# Reading a nanobody interface with a DUF2262 protein

Target, a DUF2262 domain-containing protein from Bacteroidota (possibly one domain of it): MKKELANPPSNERDRELWMQHGAGYIIFENIRKYAIDRLPAEIDENLREAHLKTIDNTIYGMMMQMDGIFDPLENENYHLALQTTIVLYEDGEVIEELNTLDGDGMCMGFHGWMENDFGNDEIVNH

Starting nanobody: QVQLQESGGGLVQAGGSLRLSCAASGSHFEEYLVGWYRQAPGKQREFVAISYRTVRKYAGSVKGRFTISRDNAKNTVYLQMNSLEPEDTAVYYCNVHYDLKSYWGQGTQVTVSA

The predicted pose of the binder on its target:
């Protein structure tokens, strides 16, 4: 089902939080939904719960990685890191970027997103 | 079911220090993702600090002034707040996460006077 992005808030701090919730929305509507849609339609309830828990633990682990809270992969001279940046475009131009390492926590947002709570400002119209 | 008991808030002058504590019930504390968040009146809740195993991470506004630590033997997480500023005034909340469940403390007031 196609969704239309709501306009960003004008207040800078509200927009920063709105972008993080928007990233959560994208992950839940695409990645989580894709995984759940792969479950067999005629599945035992206990087995379905186990799969959902595995899916959600996997997504939560991705949130922890995006937040930079796992032990780094490094030696005394070198460090490998995965970084995720949320990018807001206006008419095809980048107008704002937020590295999730510098945000309020994808892990914290996850709990609200599981309950369809994407913050105070709408992510999508309707 | 995890229960959280926060303590250590209060009134302090700018430049002063406070130490917040959060005692958690339950097993598996060493695998808990534990953190501190704060909410000032009229503002949205914001991240302060988080700890998982040996990793510690801070919001930019508190880095260098605040230190999160944990004592796994006591099931307790701490927030040492130094060089406090009036802008640090807020209700501070302890949060833990384990196995897809999230738990919040009731909050403790920190007030920093000029």
């Amino acid at each position: 089902m196609k969704k239309e992005l709501a306009n960003p808030p004008s207040n800078e701090r509200d927009r920063e939080l709105w972008m993080q919730h928007g990233a959560g929305y994208i992950i839940f509507e695409n990645i989580r939904k894709y995984a759940i849609d792969r479950l067999p339609a005629e599945i035992d309830e206990n087995l379905r719960e186990a799969h959902l828990k595995t899916i959600d633990n996997t997504i939560y682990g991705m949130m922890m990685q995006m937040d930079g809270i796992f032990d780094p992969l490094e030696n005394e001279n070198y460090h490998l890191a995965l970084q995720t940046t949320i990018v807001l475009y206006e008419d095809g131009e980048v107008i704002e970027e937020l590295n999730t390492l510098d945000g309020d926590g994808m892990c914290m947002g996850f709990h609200g997103w599981m309950e369809n709570d994407f913050g105070n400002d709408e992510i999508v119209n309707h | 079911q995890v229960q959280l008991q926060e303590s250590g808030g209060g009134l302090v002058q700018a430049g002063g220090s406070l130490r917040l504590s959060c005692a958690a019930s339950g097993s598996h504390f060493e695998e808990y993702l534990v953190g501190w968040y704060r909410q000032a009146p009229g503002k949205q809740r914001e991240f302060v600090a988080i700890s998982y195993r040996t990793v510690r991470k801070y919001a930019g506004s508190v880095k260098g002034r605040f230190t999160i630590s944990r004592d796994n033997a006591k099931n307790t997480v701490y927030l040492q707040m130094n060089s406090l500023e009036p802008e640090d005034t807020a209700v501070y909340y302890c949060n833990v996460h384990y196995d897809l469940k999230s738990y919040w403390g009731q909050g403790t007031q920190v007030t920093v006077s000029a």

The target's site combines helical residues, including K53, Y60, C107, M108, F110 and H111, with loop residues such as D67's neighbours I69, F70 and D71. The nanobody's CDR2 lies against these loops, CDR3 meets the helices, and the framework reaches target D14, D104 and M108.

All structures and binding effects here are computed, and none has been measured. Each candidate is compared with the baseline, the best design so far. Changes are always in the nanobody, numbered sequentially rather than by an antibody scheme.

## L to T at position 33, K to L at 57, L to F at 100

Q: In CDR1, L33 touches target Y60, I69 and C107. K57 hydrogen-bonds to the target backbone at D67 and L101, and L100 rests on target K53, D56, N57 and F110. Is this candidate predicted to bind worse?

A: Yes, far worse, with no reliable pose. All three CDRs change together, so the cause cannot be isolated.

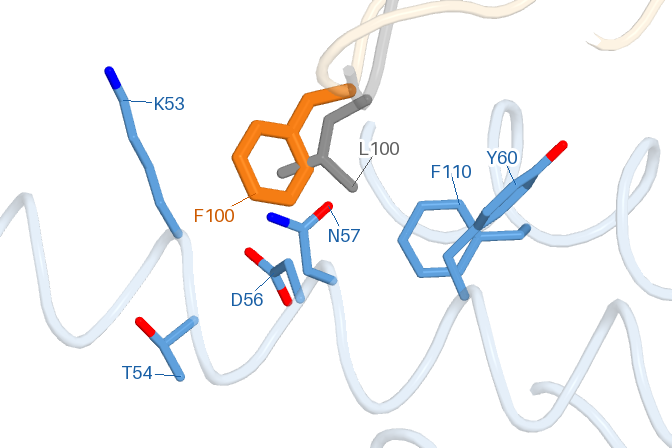
L to F at position 100 near target K53, D56, N57 and F110, with the old side chain gray, the new orange and the target blue. The close-ups each come from a single predicted structure, whose polar contacts are dashed; the text counts only contacts that most of the models share.

## Y to L at position 52, K to F at 57

Q: Y52 lies against target M64 and F70, while K57 bonds to the target backbone. True or false: this candidate is expected to outperform the baseline.

A: False, it falls far behind and finds no convincing placement. Losing the aromatic ring at 52 may weaken the hydrophobic fit, though F57 could also be responsible.

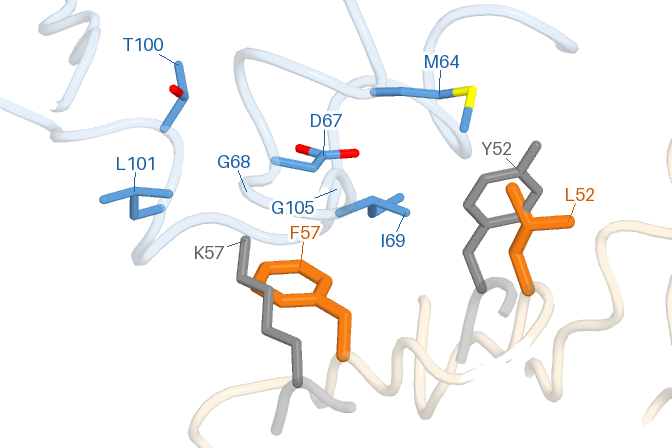
The changes at 52 and 57 near target M64, D67, I69 and L101.

## V to Y at position 55, S to W at 102

Q: V55 contacts target I69 and D71, and S102 contacts target H111. Is the predicted effect on affinity positive, negative or null?

A: Negative. W102 reaches target F110, H111 and M114, but Y55 keeps only I69. Framework Q44 and F47 lose their hydrogen bonds to the target, suggesting that the added bulk shifts the nanobody.

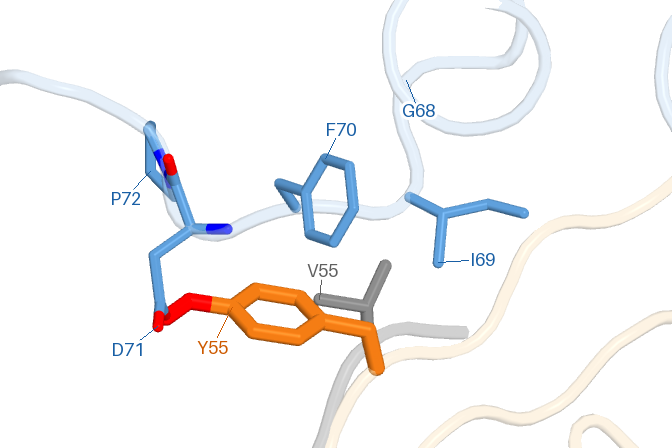
V to Y at position 55 near target I69, F70 and D71.

## V to I at position 55, K to T at 57, H to Y at 97

Q: V55 and K57 hold the target's loop region, while H97 touches target Y60 and hydrogen-bonds to H111. Does modelled binding get worse?

A: Yes, by a wide margin, and the pose is uncertain. Tyrosine may be too large between the target's two rings, but its effect is not separated from the others.

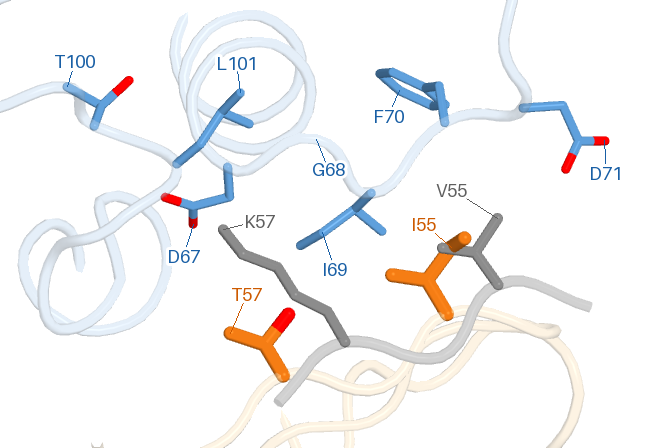
The changes at 55 and 57 near target D67, I69, D71 and L101.

## L to W at position 100, S to N at 102

Q: L100 touches target K53, D56, N57 and F110, and S102 touches target H111. True or false: this candidate beats the baseline in predicted binding.

A: False, it underperforms. W100 hydrogen-bonds to target N57 and reaches Y60 and M114, but gives up K53, D56 and F110. N102 still meets target H111. Even a new salt bridge from framework E46 to target R13 apparently fails to compensate.

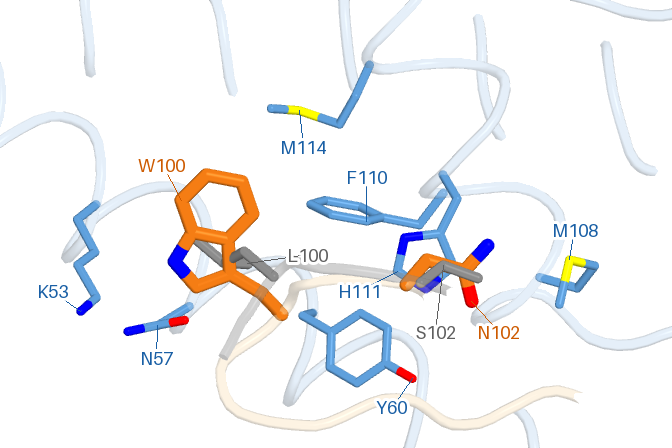
The changes at 100 and 102 near target N57, Y60, H111 and M114.

## K to E at position 57, H to Q at 97, S to L at 102

Q: K57 bonds to the target backbone, H97 meets target Y60 and H111, and S102 meets H111. How does this set rate for predicted affinity?

A: Positive, most likely, and it becomes the baseline. Q97 hydrogen-bonds to both target Y60 and H111 and touches C107 and M108. L102 covers target M108 and H111, and framework Y37 gains a bond to the target's D104 backbone. E57 only grazes target G68, so the gain plausibly comes from glutamine's flexible amide and leucine's nonpolar surface.

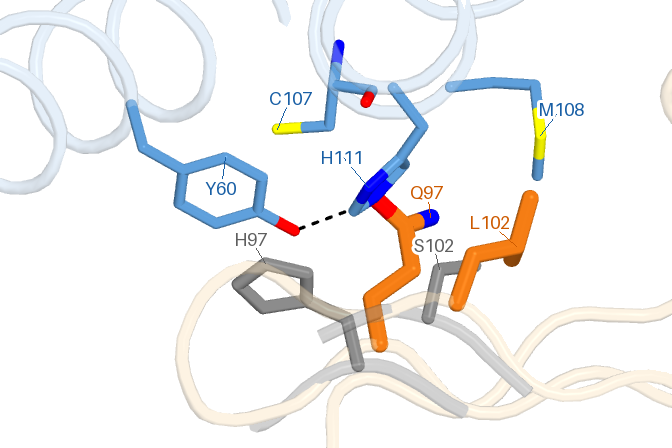
The changes at 97 and 102 near target Y60, C107, M108 and H111.

## L to I at position 100, L to W at 102

Q: L100 now spans target K53, D56, N57, Y60 and F110, while L102 covers target M108 and H111. Is this candidate expected to bind worse?

A: Yes, much worse. W102 keeps both partners, but I100 loses target Y60 and F110, and the Y37 bond disappears. Isoleucine branches nearer the backbone and may not reach those rings.

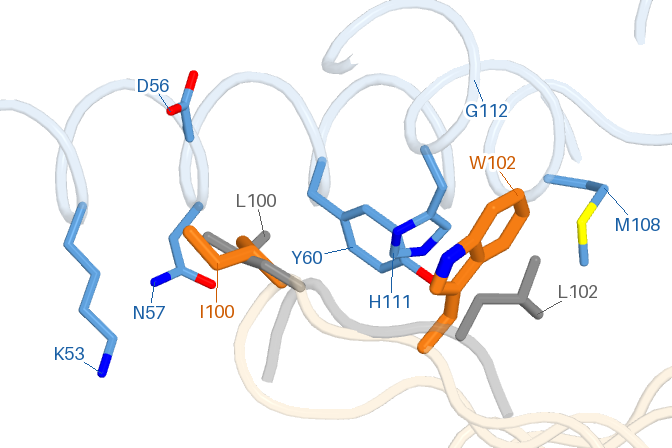
The changes at 100 and 102 near target N57, Y60, M108 and H111.

## L to F at position 33, Q to I at 97, L to S at 102

Q: L33 touches target I69 and C107, Q97 bonds to target Y60 and H111, and L102 covers target M108. True or false: predicted binding surpasses the baseline's.

A: False, it drops sharply, leaving no trustworthy pose. Isoleucine cannot make glutamine's hydrogen bonds and serine offers less nonpolar surface, either of which may contribute.

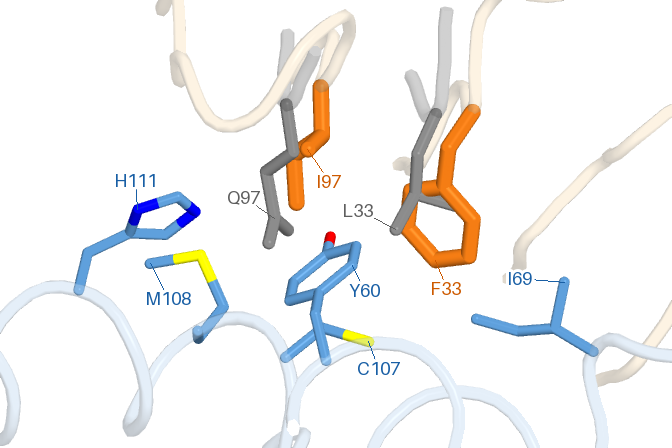
The changes at 33 and 97 near target Y60, I69, C107 and H111.

## L to M at position 33, D to W at 99

Q: L33 sits on target I69 and C107, and D99 forms a salt bridge with target K53. Is the computed effect on affinity positive, negative or null?

A: Strongly negative, with no dependable placement. Tryptophan removes the charge pairing, though methionine may also fit poorly.

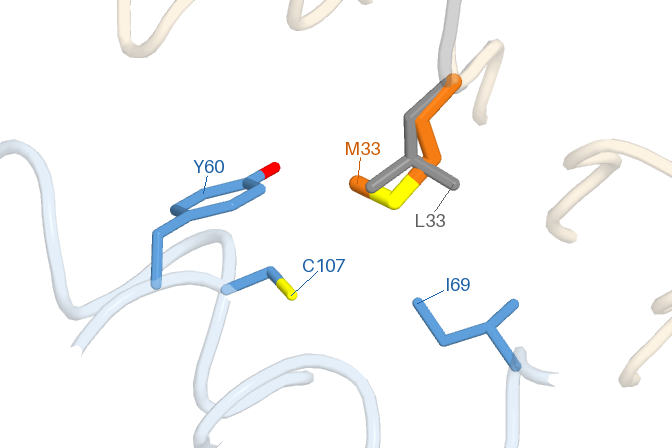
L to M at position 33, overlaid on the baseline pose near target Y60, I69 and C107.

## L to T at position 100, L to M at 102

Q: L100 stretches from target K53 to F110, and L102 lies on target M108 and H111. Does predicted binding suffer?

A: Yes, greatly. M102 keeps both contacts, but T100 touches only target N57, and Y37 loses its bond. Threonine is probably too short and polar to cover this surface.

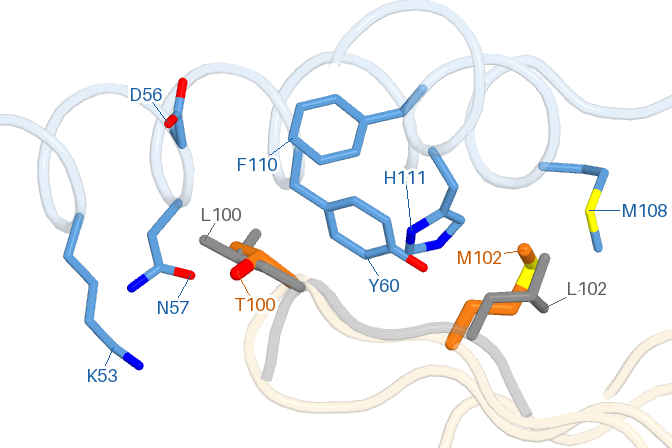
The changes at 100 and 102 near target N57, Y60, M108 and H111.

## L to Y at position 33, Y to L at 52, K to H at 101

Q: L33 meets target I69 and C107, Y52 meets target M64 and F70, and K101 only brushes target H111. True or false: this candidate should outperform the baseline in the model.

A: False, it does far worse and has no settled pose. Two hydrophobic contacts are reshaped at once, which probably matters more than the peripheral change at 101.

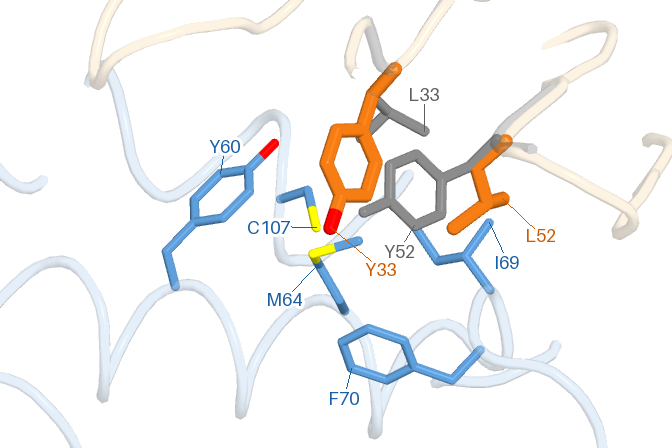
The changes at 33 and 52, overlaid on the baseline pose near target M64, I69, F70 and C107.

## L to T at position 33, Q to H at 97, L to N at 100

Q: L33 touches target I69 and C107, Q97 bonds to target Y60 and H111, and L100 reaches target F110. How does this set rate for expected affinity?

A: Heavily negative, and the placement is unclear. The starting design accommodates H97, so suspicion falls more on replacing two leucines with polar residues.

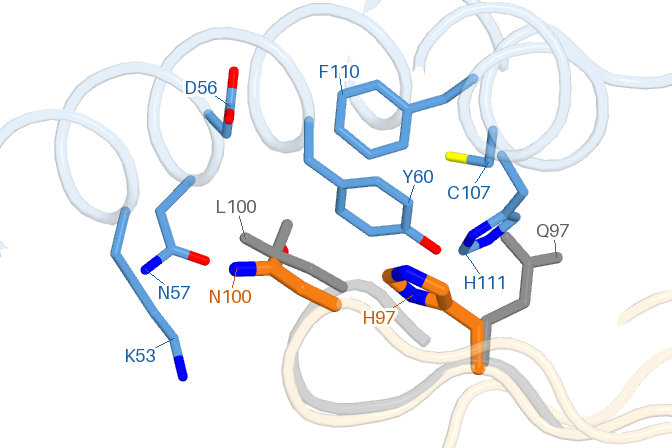
The changes at 97 and 100, overlaid on the baseline pose near target N57, Y60, F110 and H111.

## L to Y at position 33, L to A at 100

Q: L33 rests on target I69 and C107, and L100 on the helical surface around target N57 and Y60. Is this candidate predicted to bind worse?

A: Yes, far worse, without a credible pose. Tyrosine may crowd one site while alanine leaves the other uncovered.

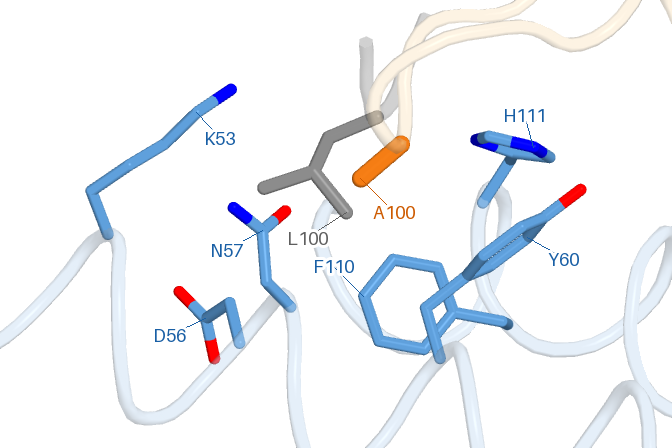
L to A at position 100 near target K53, N57, Y60 and F110.

## D to E at position 99, L to F at 102

Q: D99 pairs with target K53, and L102 covers target M108 and H111. True or false: this candidate outdoes the baseline in predicted binding.

A: False, it trails badly. E99 makes no lasting contact, F102 keeps only target H111, and Y37 loses its bond. The rigid ring may displace CDR3, since glutamate still has the charge needed for pairing.

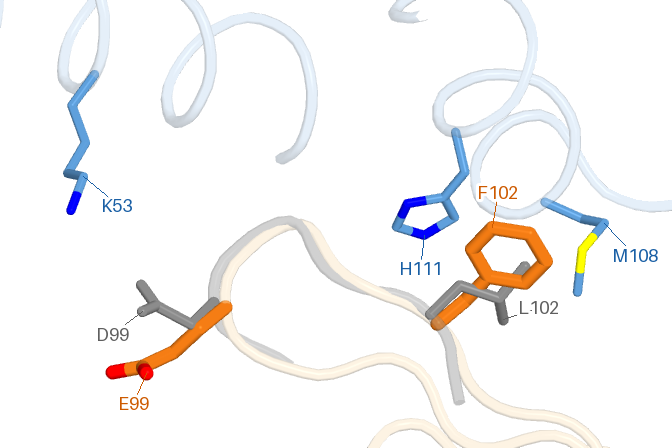
The changes at 99 and 102 near target K53, M108 and H111.

## Y to K at position 52, D to P at 99, L to I at 100

Q: Y52 lies on target M64 and F70, D99 pairs with target K53, and L100 reaches target Y60 and F110. Is the modelled effect on affinity positive, negative or null?

A: Very negative, with no firm pose. Lysine brings charge to a hydrophobic patch, while proline removes the salt bridge and constrains CDR3. Any of the three changes could contribute.

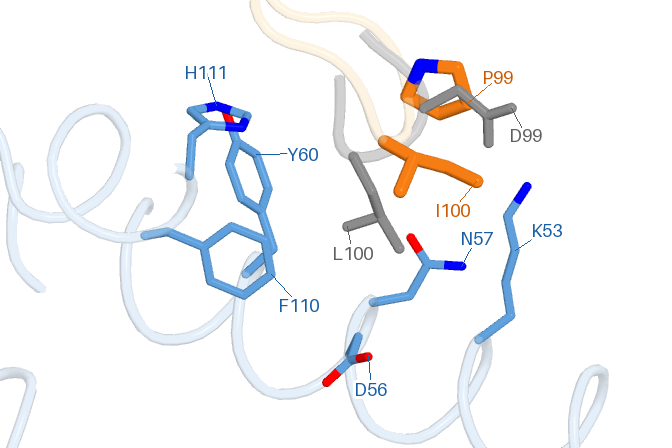
The changes at 99 and 100, overlaid on the baseline pose near target K53, N57, Y60 and F110.

## L to P at position 33, L to F at 102

Q: L33 contacts target I69 and C107, and L102 contacts target M108 and H111. Is binding expected to weaken?

A: Yes, severely, and the model cannot place the nanobody reliably. Proline may distort the backbone at the end of CDR1, and F102 has already appeared in one poor candidate.

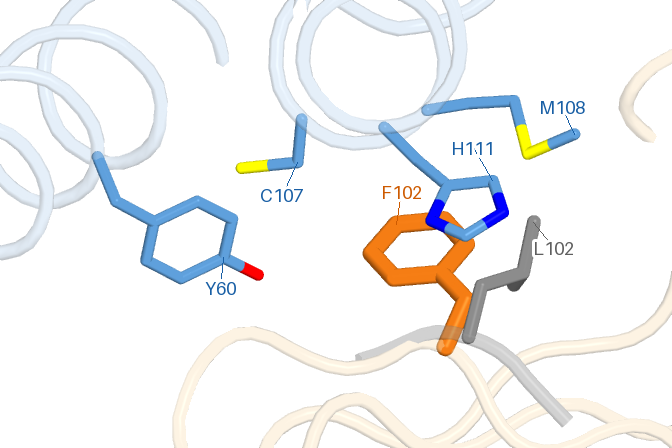
L to F at position 102 near target M108 and H111.

## E to K at position 57, D to E at 99

Q: E57 only grazes target G68, and D99 pairs with target K53. True or false: this candidate is predicted to outperform the baseline.

A: True, and both changes carry forward. K57 restores the hydrogen bonds to the target backbone at D67 and L101, where its amine suits carbonyl oxygens as glutamate cannot. E99 keeps the salt bridge this time, so it is workable here. Lysine is the likelier source of the gain, although neither change is tested alone.

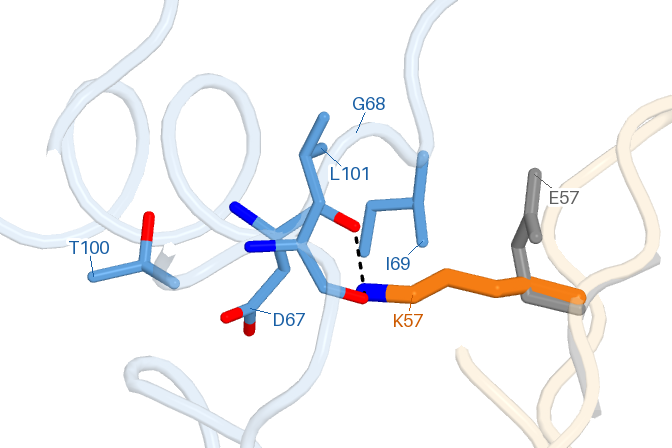
E to K at position 57 near target D67, G68 and L101.

## I to L at position 50, L to W at 100

Q: In CDR2, I50 now makes only slight contact with target I69, while L100 touches target D56, N57, Y60 and F110. How does this pair rate for predicted affinity?

A: Negative, most likely. L50 settles against target I69, and W100 hydrogen-bonds to target N57 and, through a backbone bond, to H111. However, W100 again misses target F110, and Q97 loses its packing against target Y60. The larger ring may disturb the fit despite its added bonds.

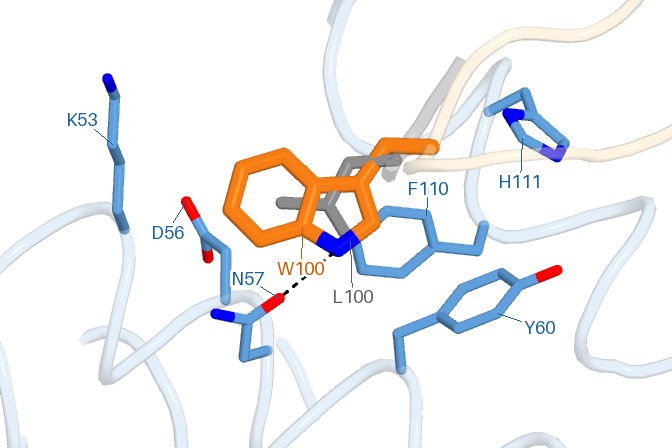
L to W at position 100 near target N57, Y60, F110 and H111.

## The resulting design and the target's preferences

Best design: QVQLQESGGGLVQAGGSLRLSCAASGSHFEEYLVGWYRQAPGKQREFVAISYRTVRKYAGSVKGRFTISRDNAKNTVYLQMNSLEPEDTAVYYCNVQYELKLYWGQGTQVTVSA

It differs from the start by H to Q at position 97, D to E at 99 and S to L at 102. Its predicted binding is far better, and its modelled interface is confident.

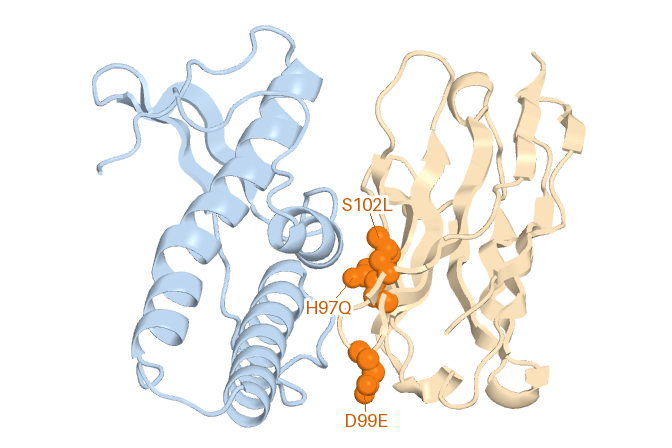
The whole complex, with the target pale blue, the nanobody pale orange and side chains that differ from the start as orange spheres.

In CDR3, the predictions favor glutamine at 97 to bond with target Y60 and H111, and an acidic residue at 99 facing target K53. They favor leucine at both 100 and 102, covering target Y60 and F110 on one side and M108 and H111 on the other.

Elsewhere, they favor keeping L33 on target I69 and C107, Y52 on target M64 and F70, V55 on target I69 and D71, and K57 against the target backbone. Framework Y37, Q44, F47 and W104 add support at target D14, D104 and M108.

Every candidate changes several residues, so these preferences are inferences. Still, the predictions argue against replacing L33, Y52 or L100, removing the charge at 99, or putting an aromatic ring at 102. Side chains that fit while preserving the surrounding hydrogen bonds fare better than those that simply add bulk.